# Design review: a minibinder against the FeoC-like transcriptional regulator

The target was the FeoC-like transcriptional regulator from Alphaproteobacteria.

Target sequence: MPLMLDLKTHIDAQDSVSVTDLSYRFGISPDAVRGMLQHWIRKGAIEKQIQPLPCGGCTVSNLCSSCSVPSETEYYVPVLAD

Starting binder sequence: SFLAGMSDDDLVGYILYRILEAIKYLAERQGIELSREEIDKINQKILDIIDAIMAELKAKGLLN

The predicted pose of the binder on its target:
């Protein structure tokens, strides 16, 4: 099964993914997921994002309830070539 | 037919996965704890080696 292409396709479809989500979905360790993501980052296909500690992402939510979630939130987004 | 359906990107990912898992296994057997930073460096080295070998083969005309 072509895992790397499936990984990229999933990231494109979800717009934002975490390592934990990819690890669970594809049944591979988070460490291996990070390595595979590094490959795509080198190709310029995805970007690594790190959620800021301030609650900057709650502007459209009714409440800032998500600001209490885990302190380490790295995620990956596709590089748009539109 | 599994390998016949794999792109170059899939082959790189497969190689990286196998090497990383083997290194983690060896470290575990020896009681060595690898931090996330150390694992990230290992992944970078694996990708660097793959890229370097492919570039060397191309430079030697084996992919001419």

All structures and changes in binding described here were computed predictions, not measurements.

## Candidate 1: lysine 24 to arginine

Lys24, in the binder's first helix, formed a salt bridge with target Asp31. For the variant with arginine here, predicted affinity stayed about level with the starting design, which remained the running best. Arg24 kept the bridge and added a hydrogen bond to target Ser29, but the extra polar contact apparently counted for little.

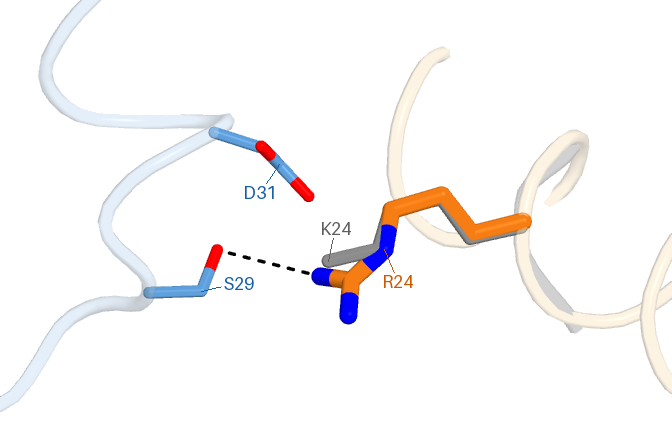
Lysine 24 to arginine near target Ser29 and Asp31, with the old side chain gray, the new one orange and target residues blue. Each close-up shows one of several predicted models, with close polar atoms joined by dashes; the description keeps to bonds found in a majority of the models.

## Candidate 2: lysine 24 to asparagine

The same lysine, paired with target Asp31, became a shorter, neutral amide. Introducing asparagine left predicted affinity about the same, and the mutation was not kept. Asn24 only grazed target Asp31, suggesting that the salt bridge was dispensable, perhaps because water competes well for such charges.

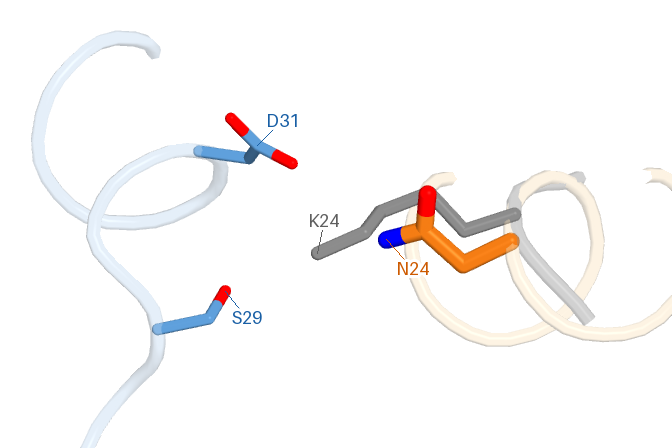
Lysine 24 to asparagine, with target Ser29 and Asp31.

## Candidate 3: leucine 20 to lysine

Leu20, in the binder's first helix, rested against target Asp31 and Ala32. Lysine in this part of the binding region was predicted to disfavor binding, so leucine stayed.

Lys20 hardly reached target Asp31 despite their opposite charges. Binder Lys24 and Asn43 also lost their bonds to that aspartate, although contacts appeared elsewhere, with target Gln38 and Lys43. The likely cost was trading packing for a charge that found no partner.

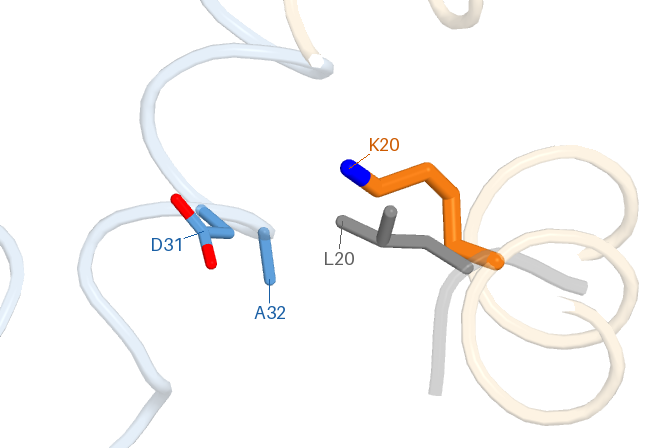
Leucine 20 to lysine, with target Asp31 and Ala32.

## Candidate 4: aspartate 9 to asparagine, leucine 20 to tyrosine, leucine 47 to arginine

In the binder's first helix, Asp9 hydrogen-bonded to target His39 and touched Trp40, while binder Leu20 lay against target Asp31 and Ala32. In its second helix, Leu47 packed against target Gln38, His39 and Arg42. With all three mutated, the complex was predicted to form far less readily, and the set was dropped.

The variant could not be placed reliably on the target, so no contacts explained the result. Arginine beside target Arg42 might have caused repulsion, but no single mutation could be blamed.

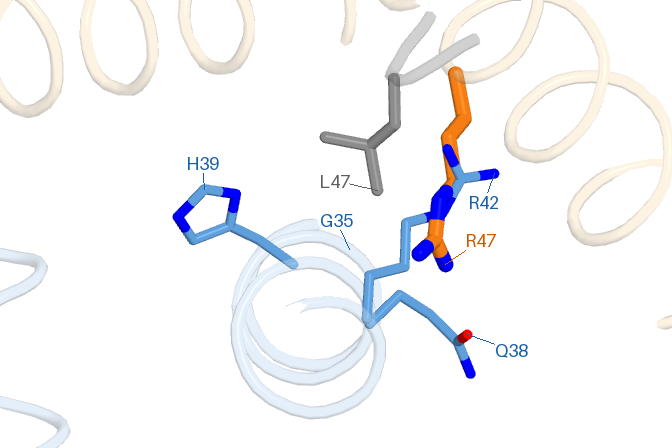
Leucine 47 to arginine, with the variant laid onto the earlier design's pose beside target Gly35, Gln38, His39 and Arg42.

## Candidate 5: leucine 16 to phenylalanine

Leu16, in the binder's first helix, sat over target Gly35. Putting phenylalanine here made modelled binding tighter, and this candidate became the running best.

Phe16 still covered target Gly35 and also reached Ala32 and Met36. Glycine has no side chain and leaves a shallow hollow on a helix, which the broad aromatic ring probably filled better than leucine had.

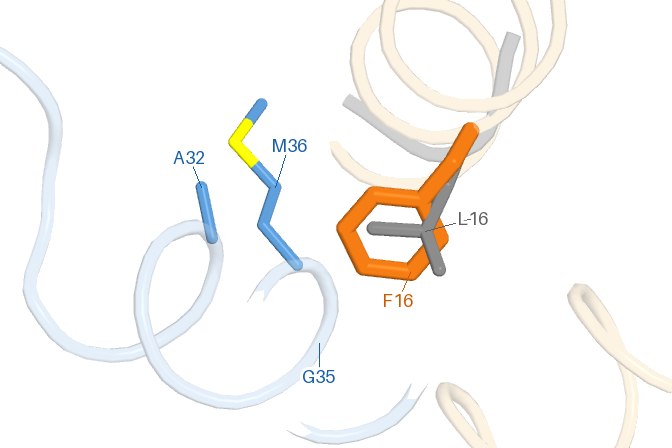
Leucine 16 to phenylalanine, with target Ala32, Gly35 and Met36.

## Candidate 6: glutamate 21 to serine

Glu21, in the binder's first helix, had initially hydrogen-bonded to target Ser29 but only brushed it in the running best. The serine variant roughly matched that design in predicted binding and was not adopted. Ser21 made no lasting contact with the target, and there had apparently been little to lose.

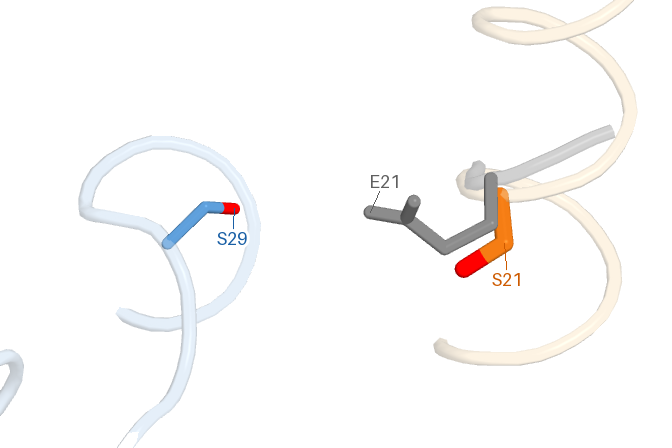
Glutamate 21 to serine, with target Ser29.

## Candidate 7: lysine 41 to arginine

Lys41, in the binder's second helix, had no persistent contact with the target. For the arginine variant, computed affinity held about level, leaving the running best unchanged. Arg41 also stayed off the target, though binder Lys24 gained a hydrogen bond to target Ser29. Preserving the charge outside the interface presumably changed little.

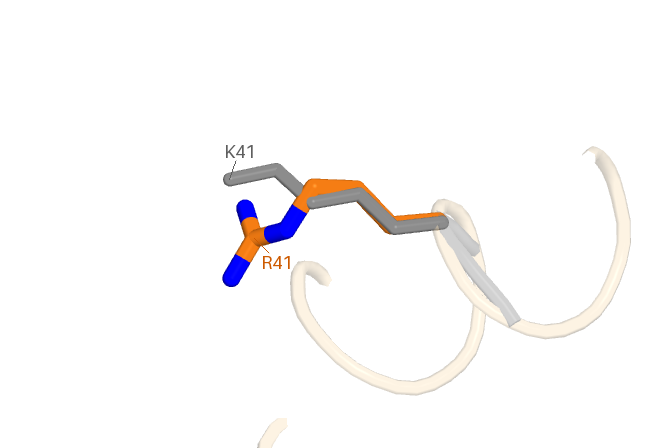
Lysine 41 to arginine, with no target residue close enough to be drawn.

## Candidate 8: aspartate 9 to tryptophan

In the running best, binder Asp9 hydrogen-bonded to target His39, lay against Trp40 and Lys43, and formed a salt bridge with that lysine. Introducing tryptophan sharply lowered predicted affinity, and aspartate was retained.

Trp9 touched the same target residues but made neither polar bond. Nearby, binder Asp10 lost its hydrogen bond to the backbone of target Met4, and binder Val12 came off target His39. The site seemed to need a small, charged hydrogen-bond acceptor more than a large packing surface.

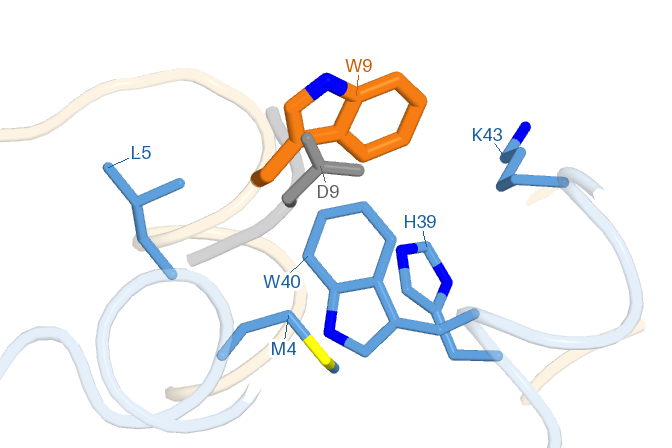
Aspartate 9 to tryptophan, with target Met4, Leu5, His39, Trp40 and Lys43.

## Candidate 9: leucine 3 to phenylalanine, isoleucine 39 to threonine, leucine 57 to methionine

Ile39, in the binder's second helix, leaned on target Asp31. Binder Leu3, in a loop, and Leu57, in the second helix, did not steadily engage the target. Together the mutations had a roughly neutral influence on predicted binding and were not carried forward.

Thr39 still met target Asp31, while binder Phe3 and Met57 found no stable partners. The largely unchanged interface probably accounted for the result.

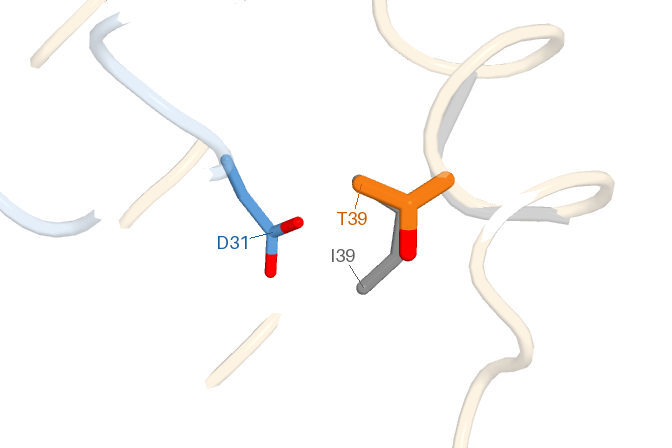
Isoleucine 39 to threonine, with target Asp31.

## Candidate 10: serine 7 to phenylalanine, phenylalanine 16 to threonine, glutamine 44 to threonine

Ser7, in a binder loop, skimmed target Leu5, and binder Phe16 covered target Ala32, Gly35 and Met36. Gln44, in the binder's second helix, hydrogen-bonded to target Gln38 and Arg42. Once the binder underwent these mutations, its complex was expected to form much less readily, so the running best stood.

Neither Phe7 nor Thr16 held a contact with the target. Thr44 kept a bond to target Gln38 but none to Arg42. Uncovering the patch around target Gly35 was a plausible cause, given candidate 5, although this set did not isolate it.

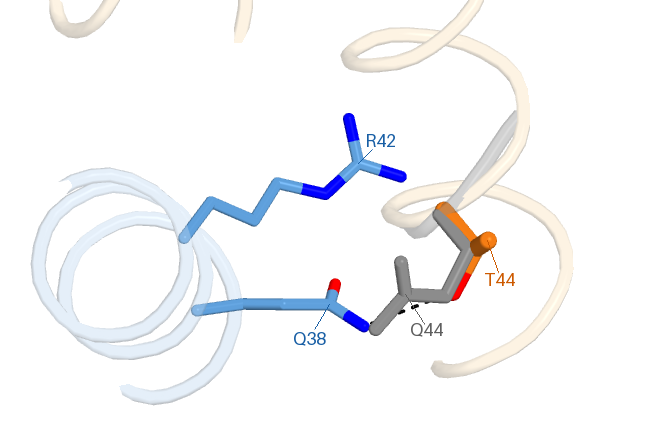
Glutamine 44 to threonine, with target Gln38 and Arg42.

## Candidate 11: aspartate 9 to tyrosine

Binder Asp9 bonded to target His39 and Lys43 and touched Trp40. Placing tyrosine there made predicted binding far weaker, and the mutation was discarded.

Tyr9 retained only the packing against target Trp40, and neighboring binder Asp10 lost its hydrogen bonds to the backbone of target Met4 and Leu5. As with tryptophan, a bulky neutral ring appeared both to remove the aspartate's interactions and to disturb those next door.

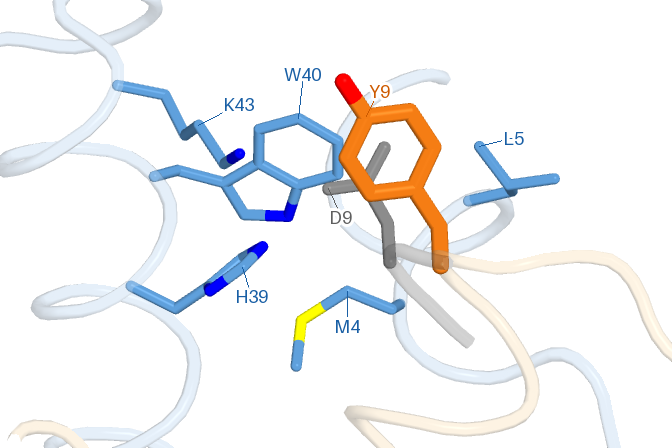
Aspartate 9 to tyrosine, with target Met4, Leu5, His39, Trp40 and Lys43.

## Candidate 12: aspartate 10 to tyrosine, leucine 47 to phenylalanine, aspartate 48 to leucine

Asp10, in the binder's first helix, touched target Pro2 and Leu5 and hydrogen-bonded to the backbone of Met4 and Leu5. Binder Leu47 lay against target Gln38, His39 and Arg42, and binder Asp48 formed a salt bridge with that arginine. In predicted binding, this set fell far short of the running best and was dropped.

Tyr10 rested on target Met1 and Leu3 without the backbone bonds. Phe47 met target Met4, Gly35, Met36 and His39, while Leu48 touched target Arg42 with no charge to offer. Binder Asp9 also lost its bridge to target Lys43. New packing seemingly could not replace the lost polar bonds, though each mutation's share was unknown.

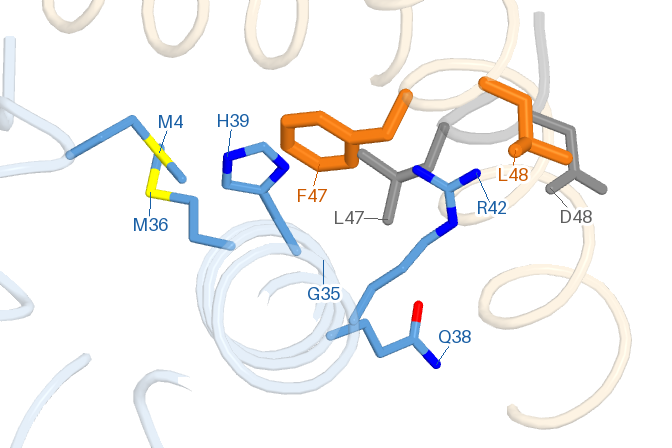
Leucine 47 to phenylalanine and aspartate 48 to leucine, with target Met4, Gly35, Met36, Gln38, His39 and Arg42.

## Candidate 13: tyrosine 17 to leucine, leucine 20 to glutamine, lysine 24 to leucine

Along the binder's first helix, Tyr17 contacted target Ile28, Ala32 and Met36; Leu20 touched target Asp31 and Ala32; and Lys24 paired with target Asp31. For the triple variant, predicted affinity stayed near that of the running best, which was retained.

Leu17 and Leu24 made only glancing contacts, while Gln20 touched target Ala32 and hydrogen-bonded to the backbone of Asp31. Either the lost contacts mattered little or the new bond offset them.

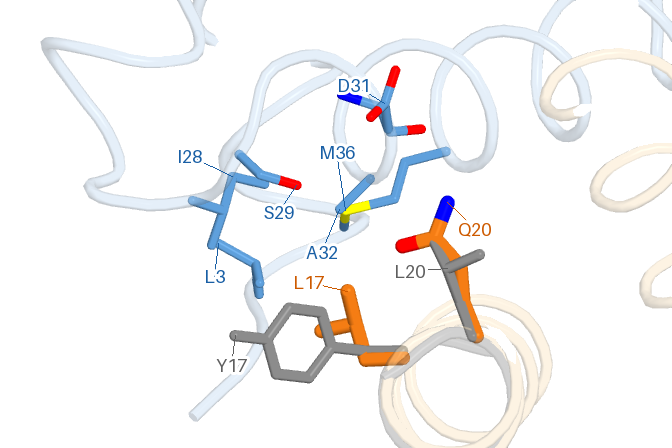
Tyrosine 17 to leucine and leucine 20 to glutamine, with target Leu3, Ile28, Ser29, Asp31, Ala32 and Met36.

## Candidate 14: leucine 3 to phenylalanine, isoleucine 15 to leucine, lysine 60 to alanine

Binder Leu3 in a loop, Ile15 in the first helix and Lys60 in the second all lacked stable target contacts. Introducing these mutations kept modelled affinity about where it was, and none was adopted. The replacements did not engage the target either, which likely explained the tolerance.

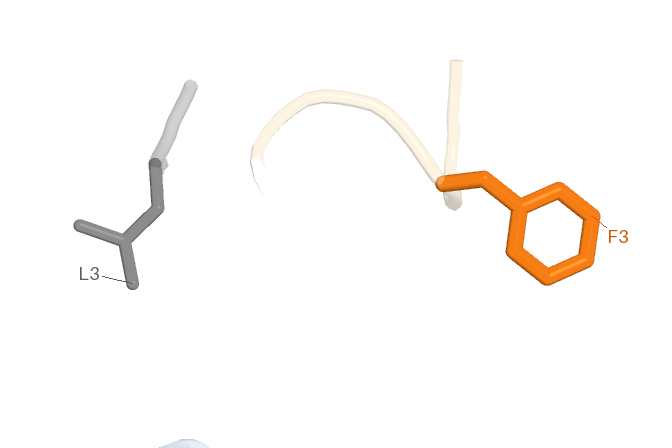
Leucine 3 to phenylalanine, with the old binder laid onto the new pose and no target residue close enough to be drawn.

## Candidate 15: leucine 20 to histidine

Binder Leu20 still lay against target Asp31 and Ala32. Histidine at this interface position was predicted to favor binding, and it joined Phe16 in a new running best.

His20 touched the same target residues, so the contacts did not explain the gain. A flat, polar ring may have suited the aspartate's surroundings while preserving the packing that lysine had lost.

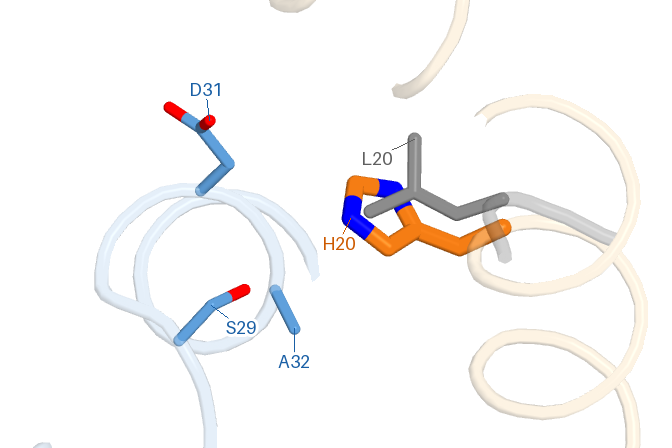
Leucine 20 to histidine, with target Ser29, Asp31 and Ala32.

## Candidate 16: isoleucine 39 to threonine, glutamine 44 to asparagine, leucine 62 to isoleucine

Binder Ile39 touched target Asp31, and binder Gln44 hydrogen-bonded to target Gln38 and Arg42. Leu62, in a binder loop, had no regular partner on the target. With these mutations, the complex was predicted to form more readily, and all three entered the running best.

Thr39 stayed against target Asp31, Asn44 kept the bonds to target Arg42 but released Gln38, and binder Ile62 remained disengaged. Binder Asp9 and Tyr14 gained packing with target Met4 and Met1, respectively. Binder Tyr17 left target Met36, and binder Lys24 lost its salt bridge. A small shift toward the target's amino terminus may have helped. Thr39 had also appeared in the neutral candidate 9, but no variant isolated any of these mutations.

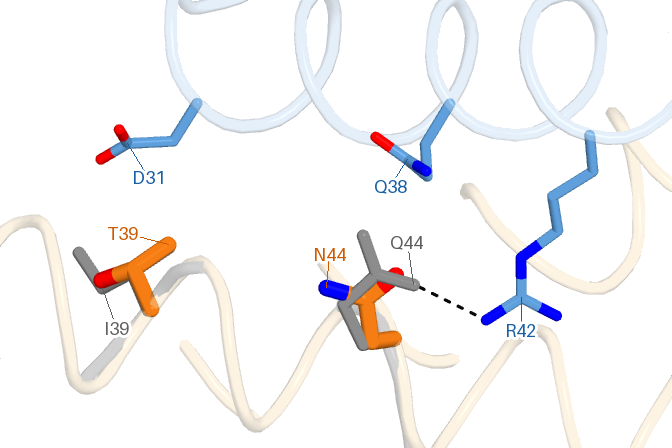
Glutamine 44 to asparagine and isoleucine 39 to threonine, with target Asp31, Gln38 and Arg42.

## The final design

Candidate 16 was the overall best, differing from the start by Phe16, His20, Thr39, Asn44 and Ile62. Its predicted binding was far better than the starting design's, and its interface was modelled with confidence.

Final binder sequence: SFLAGMSDDDLVGYIFYRIHEAIKYLAERQGIELSREETDKINNKILDIIDAIMAELKAKGILN

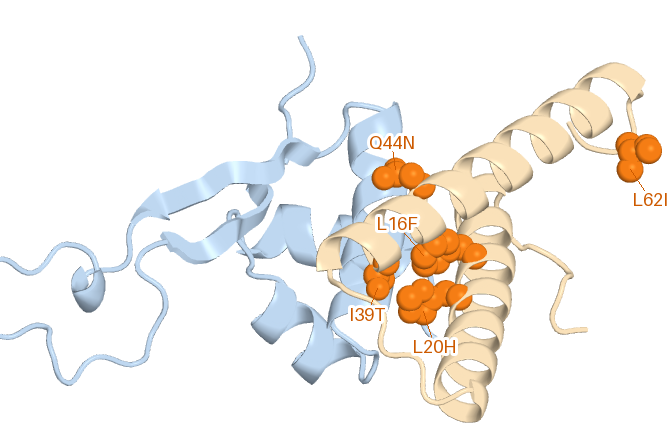
The whole final complex, with the target pale blue, the binder pale orange and side chains that differ from the start as orange spheres.

## What this target wanted from a binder

The predictions favored a hydrophobic center flanked by acidic side chains. At the center, an aromatic ring at binder position 16 covered target Ala32, Gly35 and Met36, while binder Val12 and Leu47 lay against target His39. On the flanks, binder Asp9 engaged target His39 and Lys43, binder Asp10 held the backbone of target Met4 and Leu5, and binder Asp48 and Asp51 paired with target Arg42. Of these aspartates, only Asp9 was tested alone.

Near target Asp31 and Ala32, the predictions preferred histidine to leucine at binder position 20, and leucine to lysine. They favored binder Thr39, Asn44 and Ile62 as a group, with the amide at 44 still bonded to target Arg42. The changes tried at binder positions 21 and 24, and those wholly outside the interface, made little predicted difference.

The clearest things to avoid, by these predictions, were bulky aromatics at binder position 9 and lysine at 20. Shrinking the ring at 16, replacing the leucine at 47 and removing the acids at 10 and 48 also looked risky, although that evidence came only from combined mutations.